Scientist: The target is a DUF5004 domain-containing protein from a Saprospiraceae bacterium: MLLSCEDDISIPDGALQEQIVDLQGSWKVQQVILNGQDVTPLFDFGDIKLTLQMDQGPSDFQIETGDAPFPILTSGTWKYDDPVYPQSISFLSAQNERSVLLAEAPISGNTTFKISFSLGCEDNTYTYIFEKE

The starting binder is: QSIKERLKALLEKLEEIKEELRKNDGNSEEIKKLEAFYELVQRLIEDDVDDEESEVYAPFIEMFLQFLEEQILKSQNQ

Colleague: The structures and binding effects, however plausible, are all computed rather than measured.

Scientist: Take two swaps in the binder's third helix, Y to A at position 57 and F to P at position 67. Y57 rests on the target's L42 and F43, and F67 on its P71, R98, F117 and L119. Does this weaken or strengthen binding?

Colleague: It weakens predicted binding greatly, so the starting design remains the reference. The binder shifts, A57 meets the target's L119, and binder E70 loses its salt bridge to target R98. Removing two aromatic rings together may cost too much nonpolar contact.

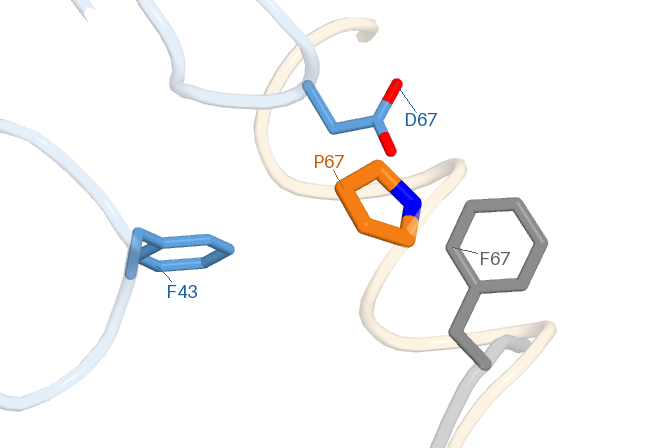
F to P at position 67 near target F43 and D67, with the old binder laid onto the new pose, the old side chain gray, the new orange and target residues blue. Here and below, any dashes link polar atoms that lie close in one sampled model; some don't hold up in repeat predictions, and the text doesn't count them.

Scientist: Would L to F at position 40, F to I at 67 and Q to N at 71 help or hurt? L40, in the second helix, touches target F43, and Q71 only grazes the target around N96.

Colleague: Hurt, in the prediction. F40 finds no stable partner, and I67 lies on target P71 and L73, away from F117 and L119. N71 gains a hydrogen bond to target N96, apparently too little compensation.

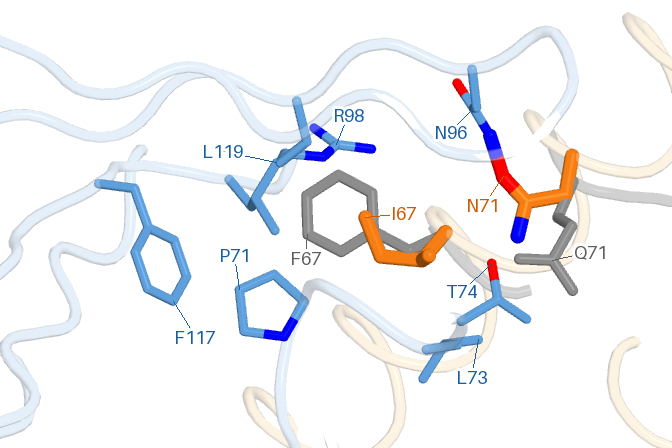
F to I at position 67 and Q to N at 71, with target P71, L73, N96, R98, F117 and L119.

Scientist: Binder P59 sits against target L34, N124 and Y126, and M63 against P69, F70, P71, F117, L119 and Y126. Do P to I at position 59 and M to F at 63 impair binding?

Colleague: Yes, predicted binding is badly impaired. I59 has no lasting contact, the backbone hydrogen bond to Y126 goes, and F63 keeps only P69 and Y126. Flexible methionine may fit this hollow better than a rigid ring, though either swap could be responsible.

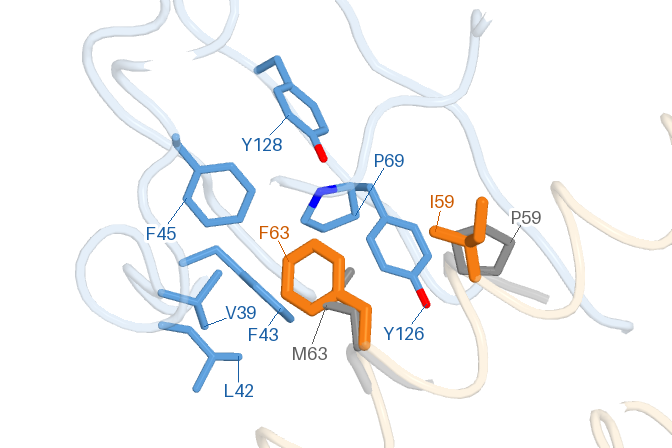
M to F at position 63 and P to I at 59 near target F43, P69 and Y126, with the old binder laid onto the new pose.

Scientist: Try K to F at position 33, Y to L at 57 and F to M at 60. K33, in the second helix, hydrogen-bonds to the target's T65 to A68 loop. F60 fills a hydrophobic patch including target V39, L42, F43, F45 and Y126. Stronger or weaker?

Colleague: Much weaker, it seems. No reliable bound arrangement is predicted, leaving no contacts to show which swap matters.

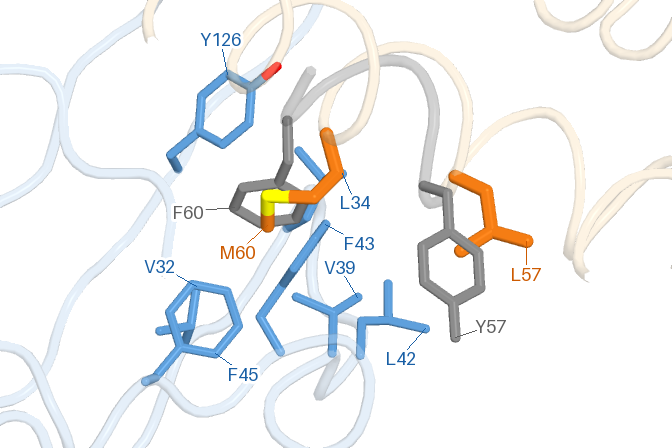
F to M at position 60 and Y to L at 57, with target V39, L42, F43, F45 and Y126.

Scientist: What would you expect from K to L at position 33, L to K at 40 and E to R at 70? E70 pairs with target R98.

Colleague: Probably far weaker binding. The binder slides, L33 settles on target P69 and L73, K40 still touches F43, and binder P59 leaves Y126. Leucine's side chain cannot make lysine's hydrogen bonds, and arginine cannot form a salt bridge with R98, so two polar anchors are likely missed.

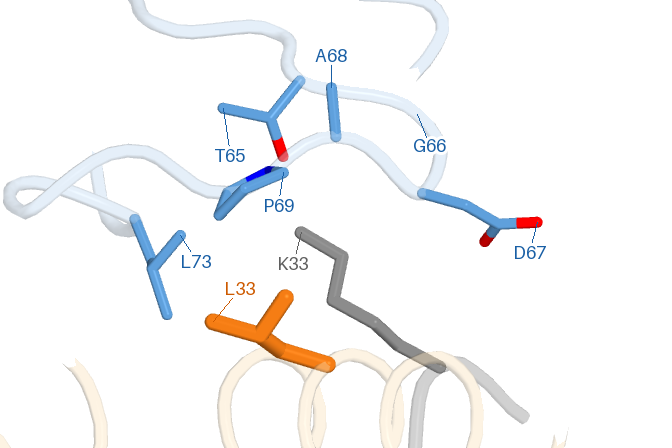
K to L at position 33, with target T65 to P69 and L73.

Scientist: Do K to M at position 33, P to S at 59 and F to L at 60 weaken or strengthen binding? That alters the loop contact and both residues beside target Y126.

Colleague: They weaken it in the model. The binder repositions, with M33 on target D123 and N124, S59 on P69, and L60 on P71, F117, L119 and Y126. Losing the lysine's hold on the loop might permit that drift.

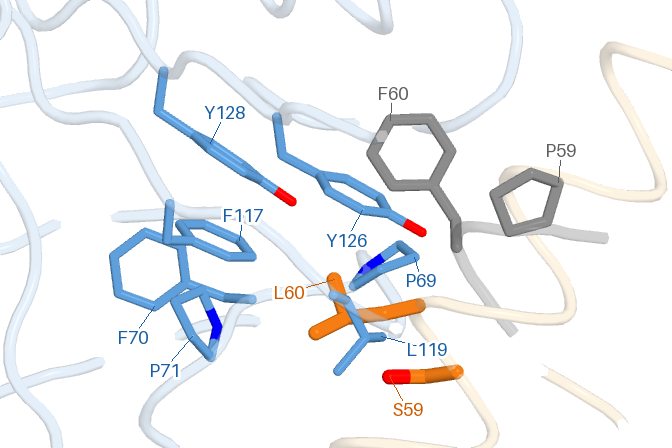
F to L at position 60 and P to S at 59, with target P69, P71, F117, L119 and Y126.

Scientist: Would F to Y at position 60 and L to N at 68 help or hurt? Both are nonpolar contacts, with L68 on target L73.

Colleague: Hurt a lot, by prediction. The binder docks differently, with Y60 hydrogen-bonding to target Y128 and the F70 backbone, and N68 holding nothing consistently. The added hydroxyl may suit the original greasy patch poorly, as may asparagine beside L73.

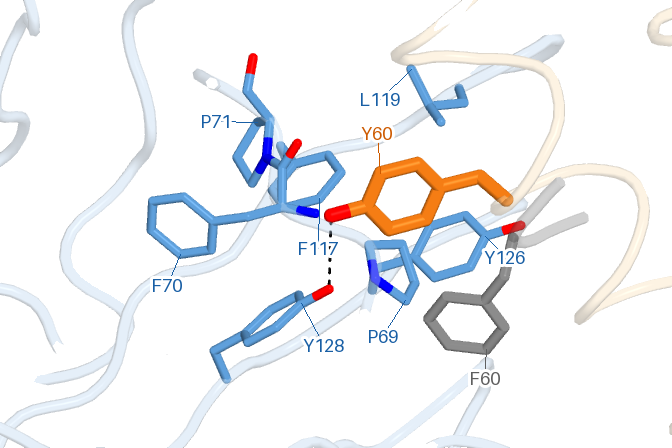
F to Y at position 60, with target P69, F70, F117, L119, Y126 and Y128.

Scientist: Binder F37 covers target F43 and P69, while I61 just brushes F43. Do F to L at position 37, F to L at 60 and I to V at 61 impair binding?

Colleague: Yes, severely, in the prediction, which finds no dependable complex. Shrinking three side chains around F43 together could leave it poorly covered.

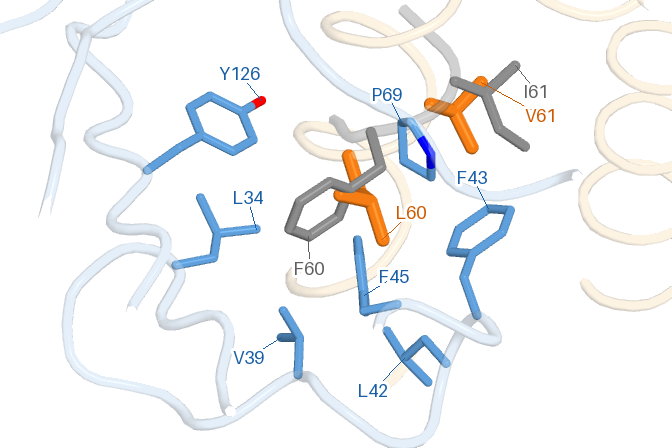
F to L at position 60 and I to V at 61, with target L42, F43, F45, P69 and Y126.

Scientist: Would K to M at position 33 with F to P at 67 make a stronger or weaker candidate? These residues hold the T65 loop and the surface around F117, respectively.

Colleague: Far weaker, it seems, with no convincing placement predicted. Methionine lacks the amino group that bonds to the loop, but the two swaps cannot be separated here.

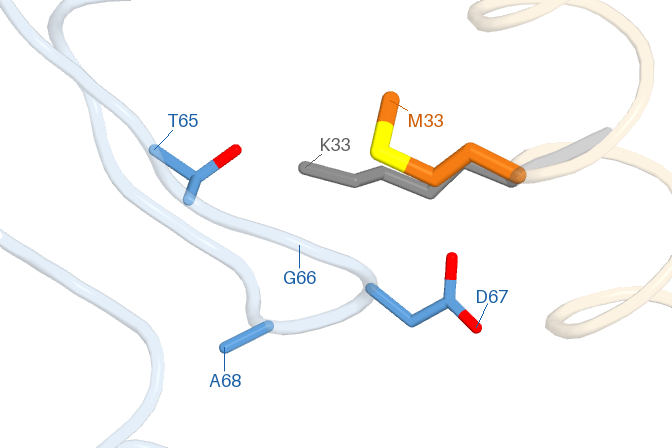
K to M at position 33 near target T65 to A68, with the variant laid onto the earlier design's pose.

Scientist: What would you expect from E to D at position 30, V to H at 56 and F to P at 67? E30 skims target L73, V56 touches V39 and L42, and F67 again gives up its ring.

Colleague: Probably stronger binding, and this becomes the reference. H56 hydrogen-bonds to target Q37 while touching L42, P67 rests on L73, and D30 still only skims it. Binder K74 gains a bond to the target's Q95 backbone, though K33 loosens its hold on the loop. The new polar contacts may explain the gain. Evidently proline at 67 can be accommodated, so it alone doesn't explain the earlier losses.

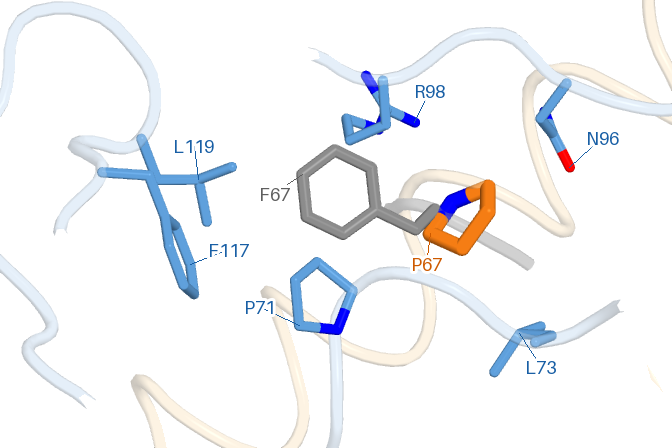
F to P at position 67, with target P71, L73, R98, F117 and L119.

Scientist: On that reference, do P to R at position 59, F to Y at 60 and K to E at 74 weaken or strengthen binding? The first two adjoin target Y126, and K74 bonds to Q95.

Colleague: They weaken it sharply in the model, and no trustworthy complex emerges. Larger, more polar residues may crowd the hydrophobic patch, and glutamate cannot donate lysine's hydrogen bond.

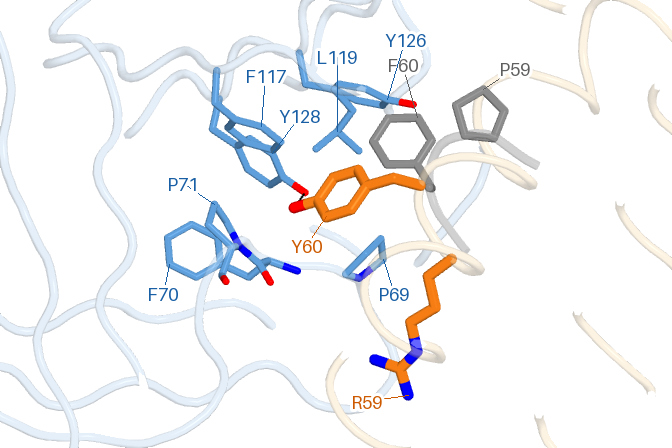
F to Y at position 60 and P to R at 59, with target P69, F70, F117, Y126 and Y128.

Scientist: Would R to Y at position 6, P to G at 67 and Q to H at 71 help or hurt? R6, in the first helix, grazes target N124, P67 touches L73, and Q71 now lies on Q95.

Colleague: The prediction is that they hurt considerably. The binder moves, and none of the new residues makes firm contact. Glycine offers no side chain to L73 and may loosen the helix.

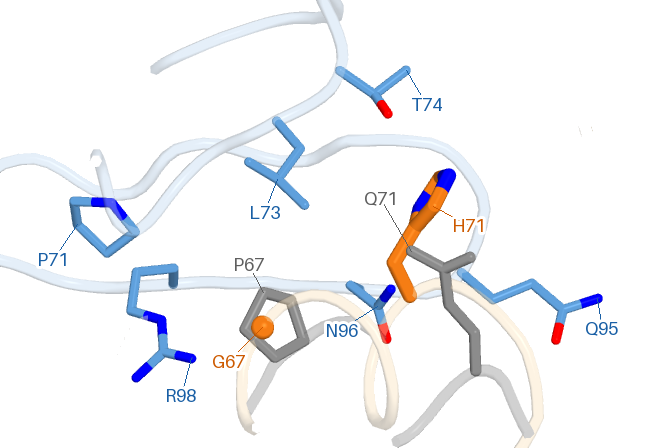
Q to H at position 71 and P to G at 67, with target L73, T74, Q95 and N96.

Scientist: Do H to L at position 56 and Q to L at 71 impair binding? Their partners are target Q37 and L42, and Q95, respectively.

Colleague: No, predicted binding is about the same, and the reference stays. L56 lies against Q37 and V39, and L71 against Q95. Nonpolar contact may offset losing both the histidine's hydrogen bond and the salt bridge from binder E70.

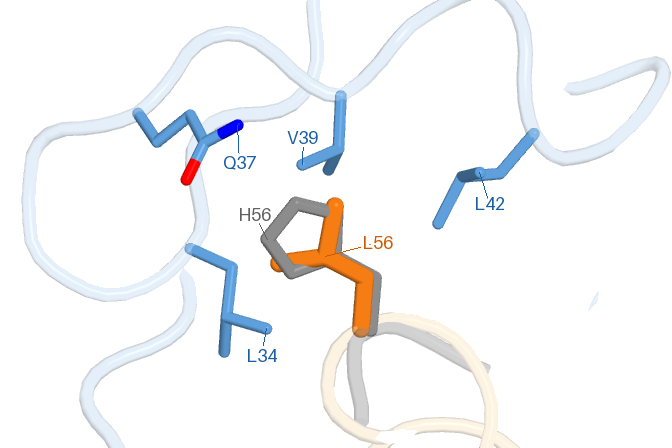
H to L at position 56, with target L34, Q37, V39 and L42.

Scientist: Is K to M at position 33 with F to L at 60 stronger or weaker? K33 now bonds only to target T65, and F60 still fills the hydrophobic patch.

Colleague: Much weaker, it seems; the model cannot place the binder with confidence. Even that remaining bond may matter, though the smaller residue at 60 could contribute.

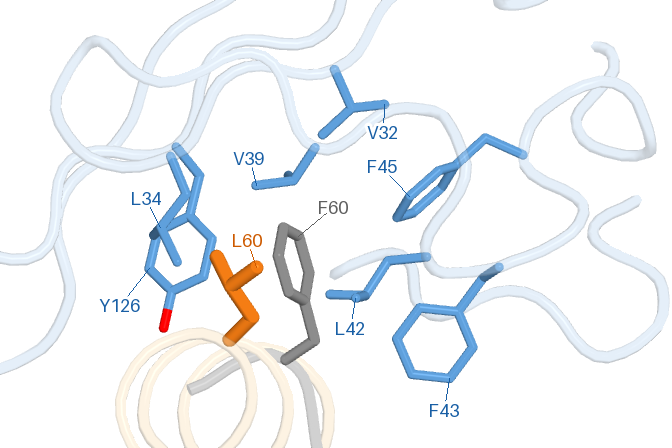
F to L at position 60 near target V39, L42, F43, F45 and Y126, with the variant laid onto the earlier design's pose.

Scientist: What would you expect from D to I at position 30 and F to S at 37? D30 hardly reaches target L73, and F37 covers F43 and P69.

Colleague: Probably a large loss of binding. The binder adopts another orientation, with I30 lacking a regular partner and S37 just brushing target L42. A small polar serine likely cannot replace the ring's broad nonpolar contact.

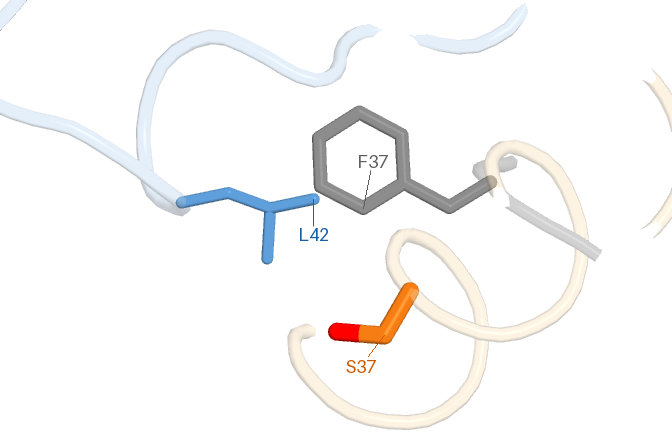
F to S at position 37 near target L42, with the old binder laid onto the new pose.

Scientist: Do P to Q at position 67 and K to Y at 74 weaken or strengthen binding? Those residues meet target L73 and the Q95 backbone.

Colleague: Neither; it's steady in the prediction, so the reference stays. Q67 touches target P71 and L73 and hydrogen-bonds to R98, while Y74 lies on A94 and Q95. Binder H56 and F60 lose touch with target L42, so gains and losses may cancel.

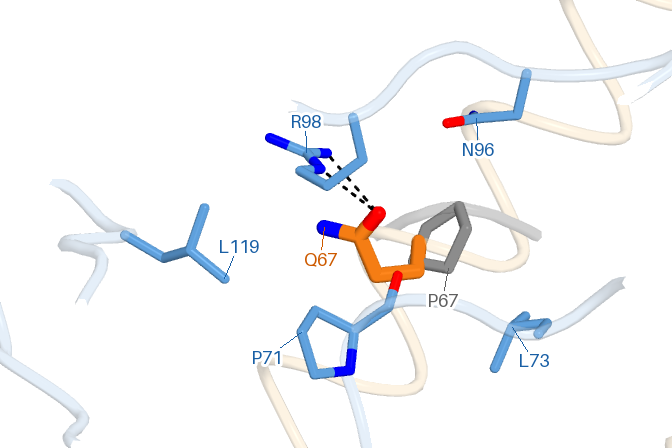
P to Q at position 67, with target P71, L73 and R98.

Scientist: Would F to R at position 37 and F to V at 60 help or hurt? Both rings contact target F43 and P69.

Colleague: Hurt greatly, by prediction, with no credible binding arrangement. A charge and a short side chain are probably poor partners for that nonpolar surface.

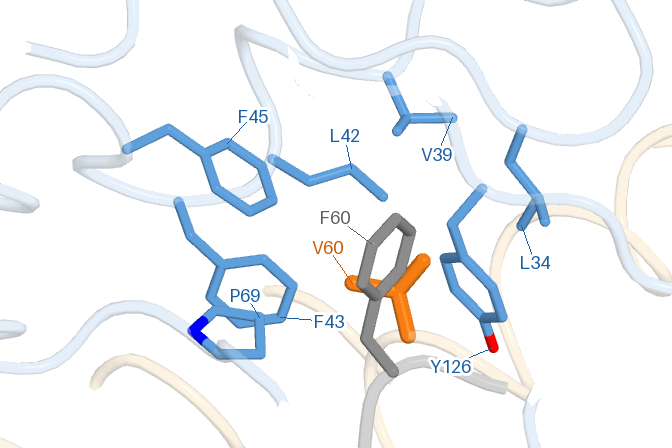
F to V at position 60, with target V39, L42, F43, F45, P69 and Y126.

Scientist: Do M to V at position 63 and P to A at 67 impair binding? M63 reaches toward target F70 and F117, and P67 sits on L73.

Colleague: Yes, predicted binding falls steeply, and the binder's placement is uncertain. Short, branched valine may lack methionine's reach, though the alanine could share the blame.

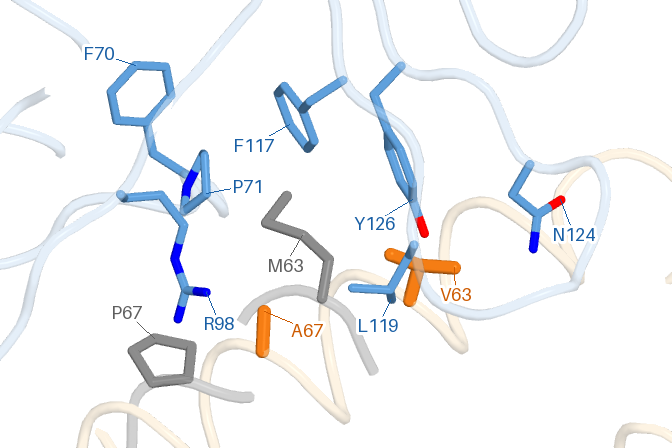
M to V at position 63 and P to A at 67 near target F70, P71, F117 and L119, with the variant laid onto the earlier design's pose.

Scientist: Would P to S at position 59 with F to L at 60 be stronger or weaker? P59 touches target L34, N124 and Y126, beside F60 in the hydrophobic patch.

Colleague: Stronger, it seems, and this becomes the reference. S59 hydrogen-bonds to target N124 and keeps the backbone bond to Y126. L60 covers V39, L42, F43, F45 and Y126, and binder K33 regains contact with target D67 and A68. Serine's hydroxyl may add grip while leucine preserves the nonpolar core. This pair fared worse alongside methionine at 33, which suggests the lysine matters, although that candidate also differed at 30, 56 and 67.

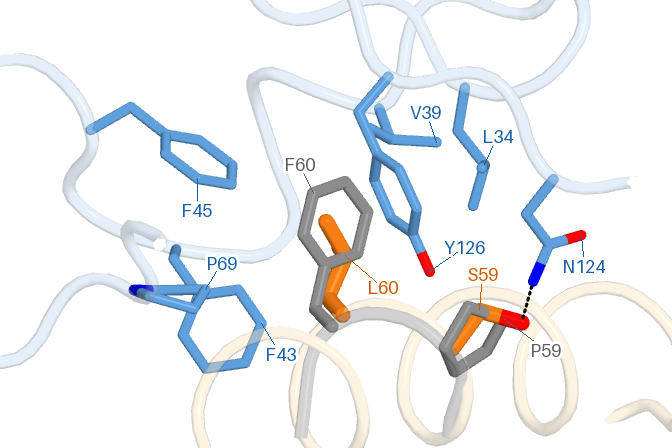
F to L at position 60 and P to S at 59, with target V39, F43, F45, N124 and Y126.

Scientist: Which design is best overall?

Colleague: That last one, carrying D30, H56, S59, L60 and P67. It is predicted to bind far better than the start, with a confidently modelled interface: QSIKERLKALLEKLEEIKEELRKNDGNSEDIKKLEAFYELVQRLIEDDVDDEESEHYASLIEMFLQPLEEQILKSQNQ

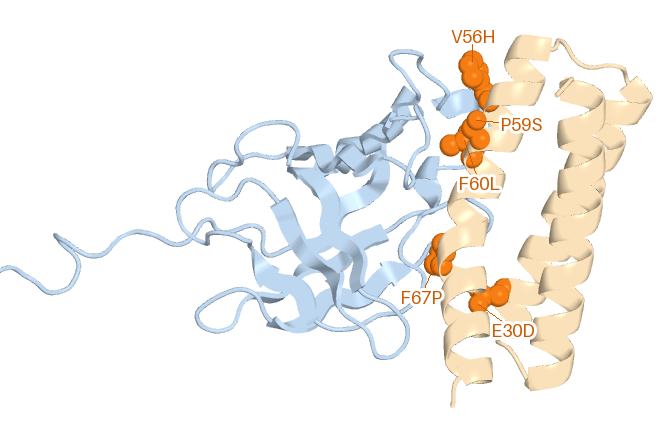
The final complex, with the target pale blue, the binder pale orange and side chains that differ from the start as orange spheres.

Scientist: So what does this target want from a binder?

Colleague: The predictions favor a hydrophobic center with polar contacts around it. On the binder, that means aromatic F37 and Y57 over target F43, leucine or phenylalanine at 60, flexible M63 reaching toward target F70 and F117, and F64 and L68 on target L73. Around these, they favor K33 bonding to the T65 loop, H56 to Q37, S59 to N124 and Y126, and E70 paired with R98. Positions 56, 67, 71 and 74 accept some variety.

They disfavor replacing K33 with a nonpolar residue, M63 with a ring or a short branch, F37 with something small or charged, or the residue at 60 with tyrosine or valine. Every swap came in combination, so these preferences remain inferences.